The target was a DUF4253 domain-containing protein from Gammaproteobacteria.

Target sequence: MNEFDIIKEKKTNGANYDLSSEDIINKLIDWNSKYGVSISHVDHNRFEISFTTLPDNLEALAQDIYSFCPDIIEQGYGCLDEMIEMFEESEQLIPDSIKEQIEGVDLNDDGYGLKVLQNVMSKDKKLVLWWD

Starting nanobody, numbered sequentially along the chain: QVQLQESGGGLVQAGGSLRLSCAASGRTSGIDTMGWYRQAPGKERELVATINKNGDLNYADSVRGRFTIARDNAKNTVYLQMNSLNPEDTAVYYCNAIASFRHWDVEFDYWGQGTQVTVSS

Modelled complex:
């Protein structure tokens, strides 16, 4: 029994990306050996991950996370330019969390989502991963 | 942005049928729920039917058994098959889509321009 058996119990998977529960567990074991990880709020297609130790340069880890969980960029941090536009068009206030996440990031840069992901990791050492 | 284009409205005799279509374009990957609402003259817009990504359905009581909503996720298109139409179904029918960004707990509603359905007695 290992600390990630909850993934099997909840049948957590990214089936839309051909990612099985076993694939997720293997990735978590690998990341745990490198960084120290724990998971929480585990559901059928999502969970929160916390890192104990992060490398000084987050570029490689951010790319690894994106490859493992494309939705964190494609339906998440890579969508902030459009989401800001949607807030403005609907006359809603942009949440402070979004403002903080994009601090120092050029949203006109094609790869800006990976920069936002690095900001979030360096500040919180936590992420939500999901496949939807 | 998400753009919604309705089609299939028109004039039909009581007891007849129509099939509405609504195609979504633009940034459609965030769309969770699509559906139809209608607004008759002098009335507020009301729910007709919705369908989410998983195929879960919801119908207004007034249309249950007569209308069927269906969704083609590959085409980002929702359909409303309307059978046994009566004059009380006369309204402008609006396509709706809800884009959800779960990480921020944010939703955005999108609406089509509407298509007129007129049921003559």
């Amino acid at each position: 029994m290992n600390e990630f058996d909850i993934i099997k119990e909840k049948k957590t998977n990214g089936a839309n990306y051909d990612l099985s529960s076993e694939d997720i567990i293997n990735k978590l074991i690998d990341w745990n050996s490198k960084y120290g990880v724990s998971i929480s709020h585990v559901d059928h297609n999502r969970f929160e991950i916390s890192f104990t130790t992060l490398p000084d340069n987050l570029e490689a880890l951010a790319q690894d996370i994106y490859s493992f969980c494309p939705d964190i960029i494609e339906q998440g941090y890579g969508c902030l330019d459009e989401m800001i536009e949607m807030f403005e068009e609907s006359e809603q206030l942009i949440p402070d969390s979004i403002k903080e996440q994009i601090e120092g990031v050029d949203l006109n840069d094609d790869g800006y989502g990976l920069k936002v992901l690095q900001n979030v990791m360096s500040k919180d050492k936590k992420l939500v991963l999901w496949w939807d | 942005q998400v753009q919604l284009q309705e089609s299939g409205g028109g004039l039909v005799q009581a007891g007849g049928s129509l099939r509405l279509s609504c195609a979504a374009s633009g940034r459609t990957s965030g769309i969770d729920t699509m559906g139809w609402y209608r607004q008759a003259p002098g009335k507020e817009r009301e729910l007709v039917a919705t369908i989410n990504k998983n195929g879960d359905l919801n119908y207004a009581d007034s249309v249950r058994g007569r209308f069927t909503i269906a969704r083609d996720n590959a085409k980002n298109t929702v359909y409303l098959q309307m059978n046994s139409l009566n004059p009380e179904d006369t309204a402008v029918y609006y396509c709706n889509a809800i884009a959800s960004f779960r990480h921020w707990d944010v939703e955005f509603d999108y609406w089509g321009q509407g298509t007129q359905v007129t049921v003559s007695s």

All structures and binding outcomes here were computed by a model rather than measured.

## Round 1: position 102

The replacement R102→D changed a CDR3 arginine that formed a salt bridge with target D132 but lay near target R46, a like charge. By the model, the design was about as likely to bind as before, so the starting nanobody remained the current lead. The aspartate sat near D132, apparently giving up the bridge and trading one repulsion for another at little net cost.

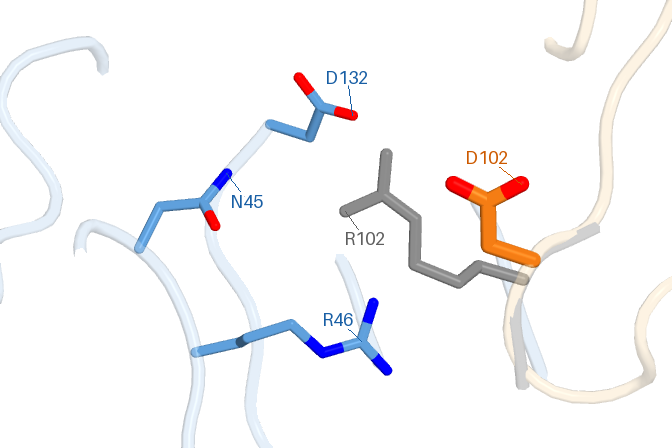
R102→D near target R46 and D132, with the old side chain gray, the new one orange and target residues blue. Here and below, any dashes link polar atoms that lie close in one sampled model; the text counts only contacts that most of the models share.

## Round 2: positions 27, 29 and 104

Next came R27→H/S29→H/W104→T. In CDR1, R27 paired with target E82, and S29 grazed target Q75. In CDR3, W104 packed against target G76, Y77, L80, M83 and I98 and hydrogen-bonded to Q101. The model judged this variant far less likely to bind, and it was dropped. No reliable pose emerged. Emptying the tryptophan's largely hydrophobic pocket was a plausible cause, though the three replacements could not be separated.

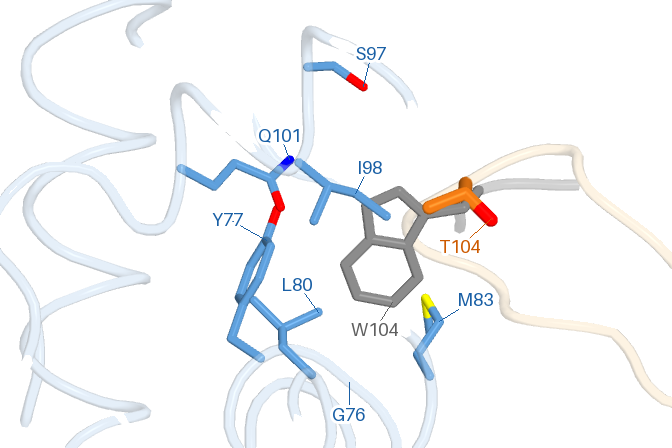
W104→T among target G76, Y77, L80, M83, I98 and Q101.

## Round 3: position 27

R27→D reversed the charge facing target E82. The predicted likelihood of binding hardly moved, and the current lead stayed. The aspartate lay near target E82 and E85, while the binder's S29 backbone gained a hydrogen bond to E82. The salt bridge seemed dispensable.

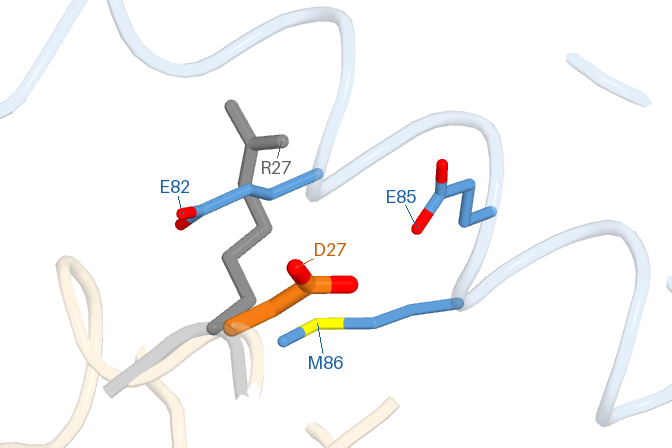
R27→D near target E82, E85 and M86, with the old binder overlaid on the new pose.

## Round 4: positions 29, 104 and 108

S29→E/W104→L/F108→Y changed the peripheral serine, the pocket tryptophan and a CDR3 phenylalanine resting on target M83, M86 and F87. The model found binding about equally likely, so nothing was kept. The pose shifted. Binder E29 made no lasting contact, L104 retained target G76, Y77 and M83, and Y108 hydrogen-bonded to target S90 and the M86 backbone. Gains and losses may have balanced.

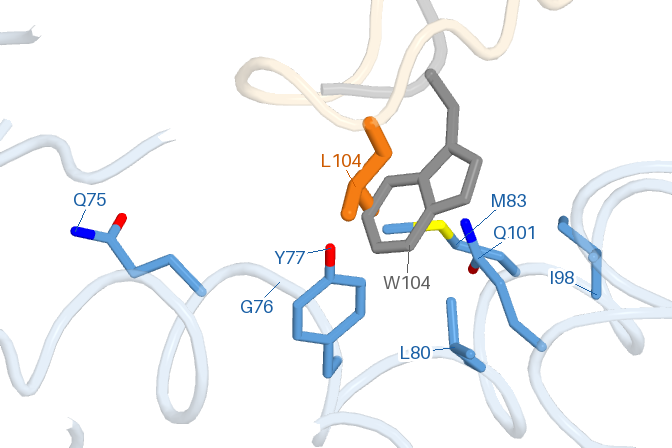
W104→L among target G76, Y77, L80, M83 and I98.

## Round 5: position 30

G30→F added a ring at a CDR1 position with no lasting target contact. This design was more likely to bind, by the model, and became the current lead. The ring lay against target C79 and E82, probably helping by covering helix surface that glycine could not reach. Binder R27 moved toward target E85, M86 and E89.

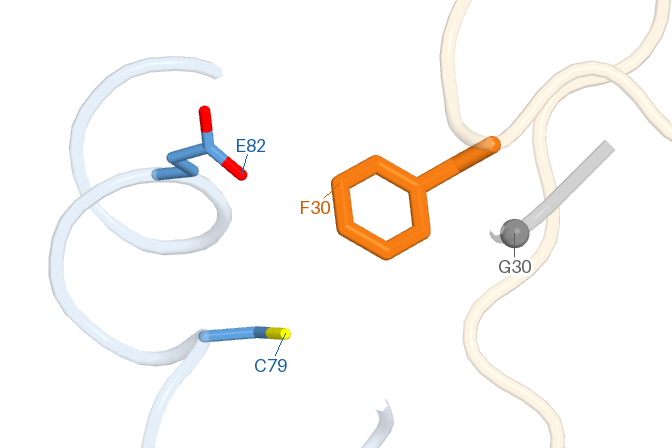
G30→F beside target C79 and E82.

## Round 6: positions 27, 30 and 101

In R27→H/F30→S/F101→N, the arginine had bridged to target E85 and E89, F30 had covered target C79 and E82, and CDR3's F101 had touched target M83 and M86. Binding became far less likely in the model, and the variant was discarded. It could not be placed reliably on the target. Removing two phenylalanines from one helix face may have been responsible, but no single replacement could be blamed.

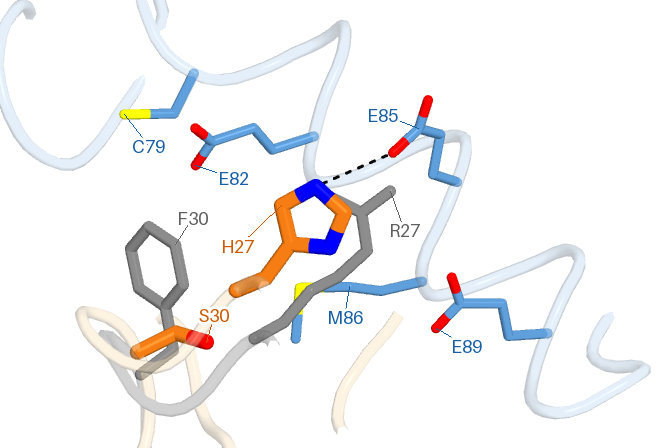
R27→H/F30→S near target C79, E82, E85, M86 and E89.

## Round 7: position 104

W104→N changed only the tryptophan in the pocket around target L80 and M83. The model rated the result less likely to bind, leaving the current lead in place. Asparagine kept target M83, I98 and the hydrogen bond to Q101, but lost G76, Y77 and L80. Nonpolar bulk seemed to matter more than that bond.

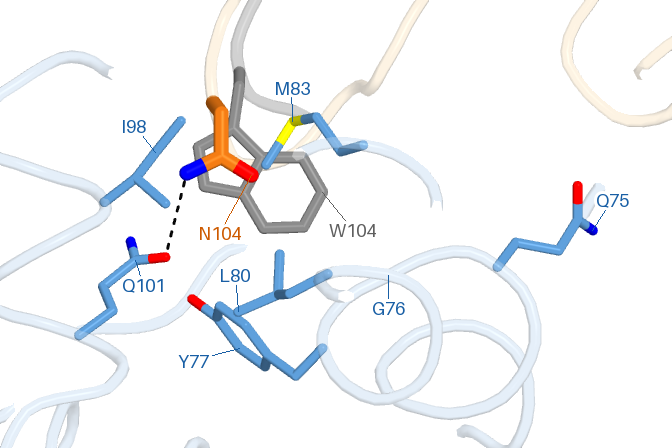
W104→N among target G76, Y77, L80, M83, I98 and Q101.

## Round 8: position 30

F30→L substituted a branched side chain for the ring on target C79 and E82. The modelled chance of binding fell, and phenylalanine stayed. Leucine touched only target Q75, suggesting that this patch needed a ring's reach or flat shape as well as nonpolar character.

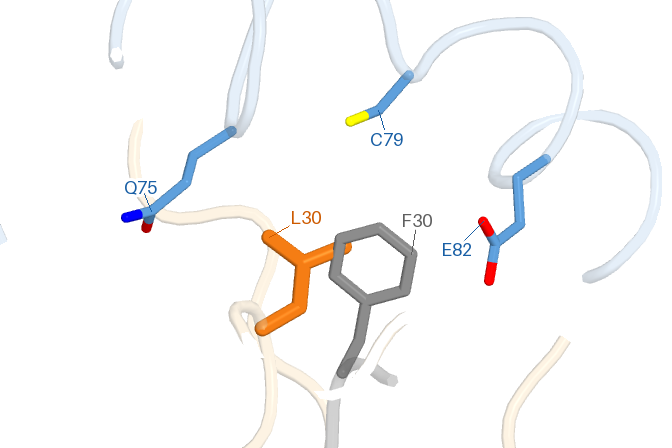
F30→L near target Q75, C79 and E82.

## Round 9: position 103

H103→F altered a CDR3 histidine that touched target Y77, V128 and W130 and hydrogen-bonded to Y77. By the model, binding was more likely, and this became the current lead. Phenylalanine lay against target I72, Q75, G76 and W130. Reaching I72 and G76 may have outweighed the lost hydrogen bond.

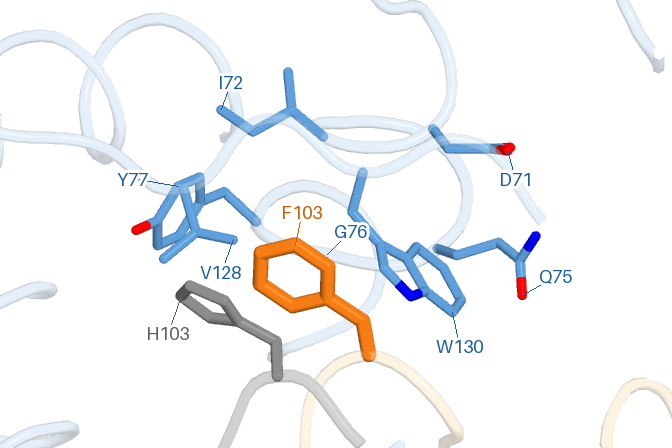
H103→F among target I72, Q75, G76, Y77 and W130.

## Round 10: positions 102, 104 and 106

R102→K/W104→F/V106→I made three conservative changes in CDR3. R102 touched target W130 and paired with D132, W104 filled its pocket and hydrogen-bonded to the target's G76 backbone, and V106 met target M83 and F87. The model found the combination more likely to bind, and all three were carried forward. Each new residue packed against the same partners, and the salt bridge survived, though the hydrogen bond did not. These contacts neither explained the gain nor singled out a replacement.

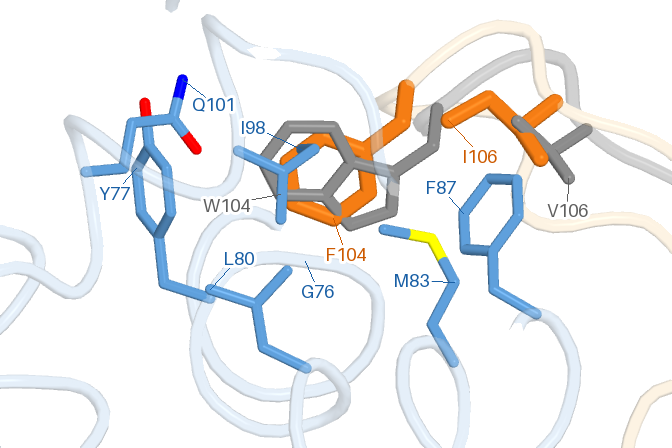
W104→F/V106→I against target G76, Y77, L80, M83, F87 and I98.

## Round 11: positions 27, 104 and 110

R27→Q/F104→Q/Y110→F changed the arginine paired with target E85 and E89, the pocket phenylalanine, and a CDR3 tyrosine on target M86. Less likely to bind in the model, this design was set aside. Binder Q27 hydrogen-bonded to target E85, F110 only brushed M86, and Q104 lost target Y77, L80 and I98. The pocket losses echoed the asparagine result, although the other replacements may have contributed.

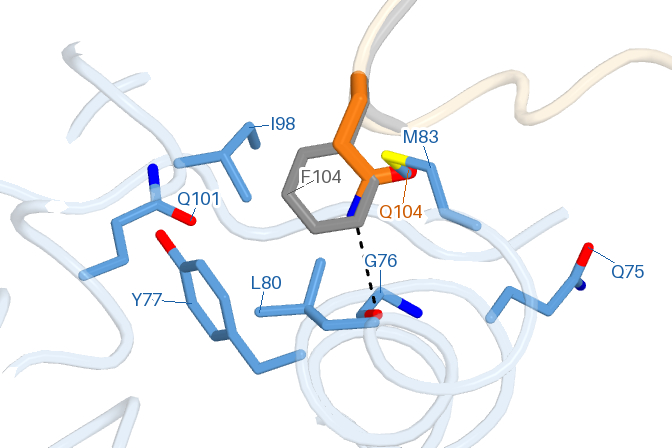
F104→Q among target G76, Y77, L80, M83 and I98.

## Round 12: position 108

F108→Y added a hydroxyl to the ring on target M86 and F87. The model made binding far less likely, and the current lead held. Tyrosine lost F87 and touched target S90 and Q92 without hydrogen-bonding to either. An unpaired hydroxyl may have been costly, since in round 4, with other replacements and a shifted pose, this tyrosine had found partners and kept F87.

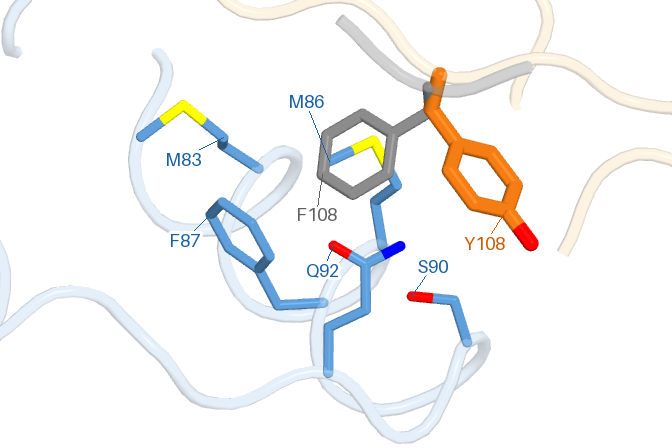
F108→Y near target M86, F87, S90 and Q92.

## Round 13: position 103

F103→Q put an amide in place of the ring that now touched target I72, G76, Y77, V128 and W130. The predicted chance of binding was essentially unchanged, and phenylalanine was retained. Glutamine kept all those neighbors except V128 and hydrogen-bonded to Y77 and W130. Polarity was apparently acceptable where it found partners.

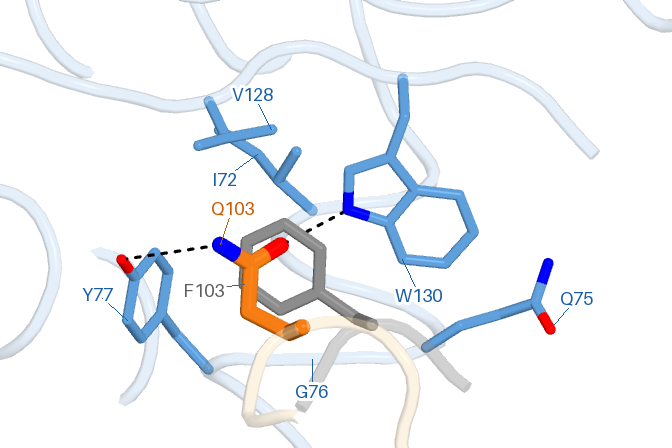
F103→Q among target I72, G76, Y77, V128 and W130.

## Round 14: position 30

F30→Y added a hydroxyl to the ring over target C79 and E82. The model saw binding as neither more nor less likely, so the replacement was not adopted. Tyrosine kept both contacts and added a hydrogen bond to E82, suggesting that the ring supplied the benefit.

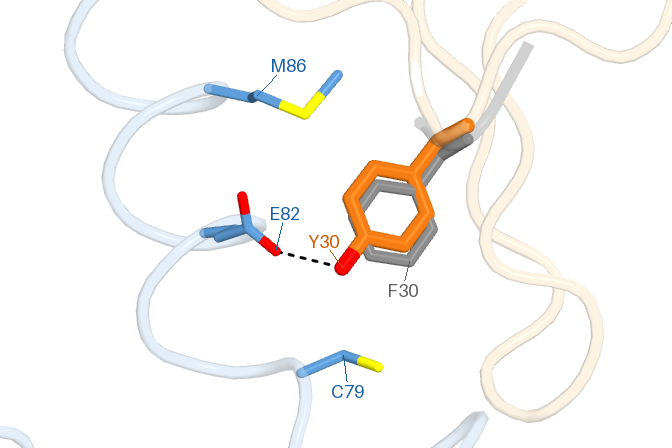
F30→Y beside target C79 and E82.

## Round 15: position 101

F101→H changed the phenylalanine spanning target C79, M83 and M86. This variant was far less likely to bind, by the model, and was not kept. Histidine retained only M83, and binder F30 also lost target C79. The smaller, more polar ring probably suited this sulfur-rich, nonpolar surface poorly.

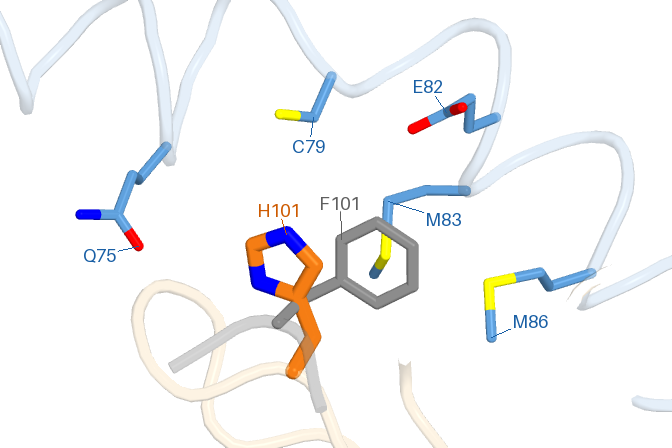
F101→H near target C79, M83 and M86.

## Round 16: positions 29, 57 and 105

S29→R/L57→I/D105→G changed one residue in each CDR, none in lasting contact with the target. Binding remained about as likely in the model, and the current lead stood. Binder R29 formed a salt bridge with target E82, while I57 and G105 stayed unengaged. An exposed charge pair may have added little in competition with water.

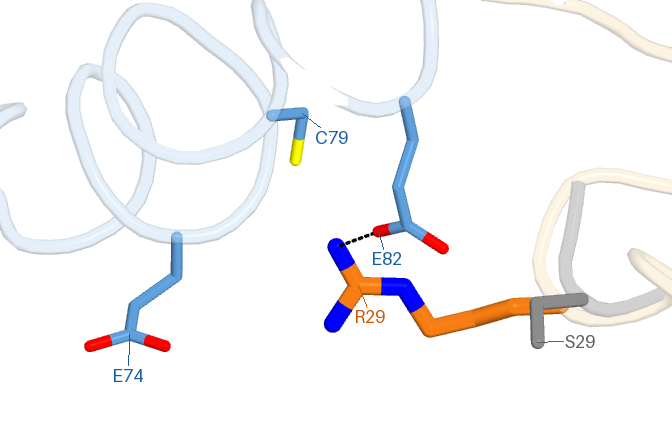
S29→R near target E74, C79 and E82.

## What the predictions favored

The best design came from round 10 and carried G30→F/R102→K/H103→F/W104→F/V106→I. By the model, it was far more likely to bind than the starting nanobody, with a moderately confident interface.

Final sequence: QVQLQESGGGLVQAGGSLRLSCAASGRTSFIDTMGWYRQAPGKERELVATINKNGDLNYADSVRGRFTIARDNAKNTVYLQMNSLNPEDTAVYYCNAIASFKFFDIEFDYWGQGTQVTVSS

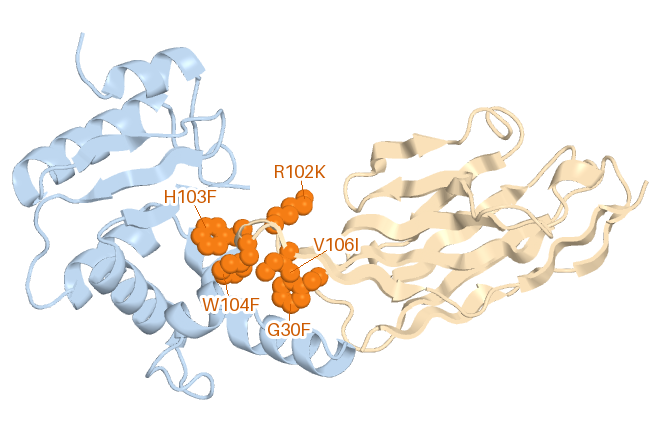
The final complex, with the target pale blue, the binder pale orange and side chains differing from the start as orange spheres.

The predictions favored covering the target's hydrophobic helical surface with CDR3, supported by CDR1. They preferred phenylalanine at binder position 101, over target C79, M83 and M86, and at 108, over target M86 and F87. Binder 104 called for nonpolar bulk against target Y77, L80, M83 and I98, with an aliphatic residue at 106 beside it. Phenylalanine or tyrosine suited binder 30, over target C79 and E82, and phenylalanine or a hydrogen-bonding glutamine suited 103, near target I72 and W130.

Charges at binder 27, 29 and 102 appeared to matter little. The predictions argued against polar replacements at binder 101 or 104, leucine at 30, and an unpaired hydroxyl at 108.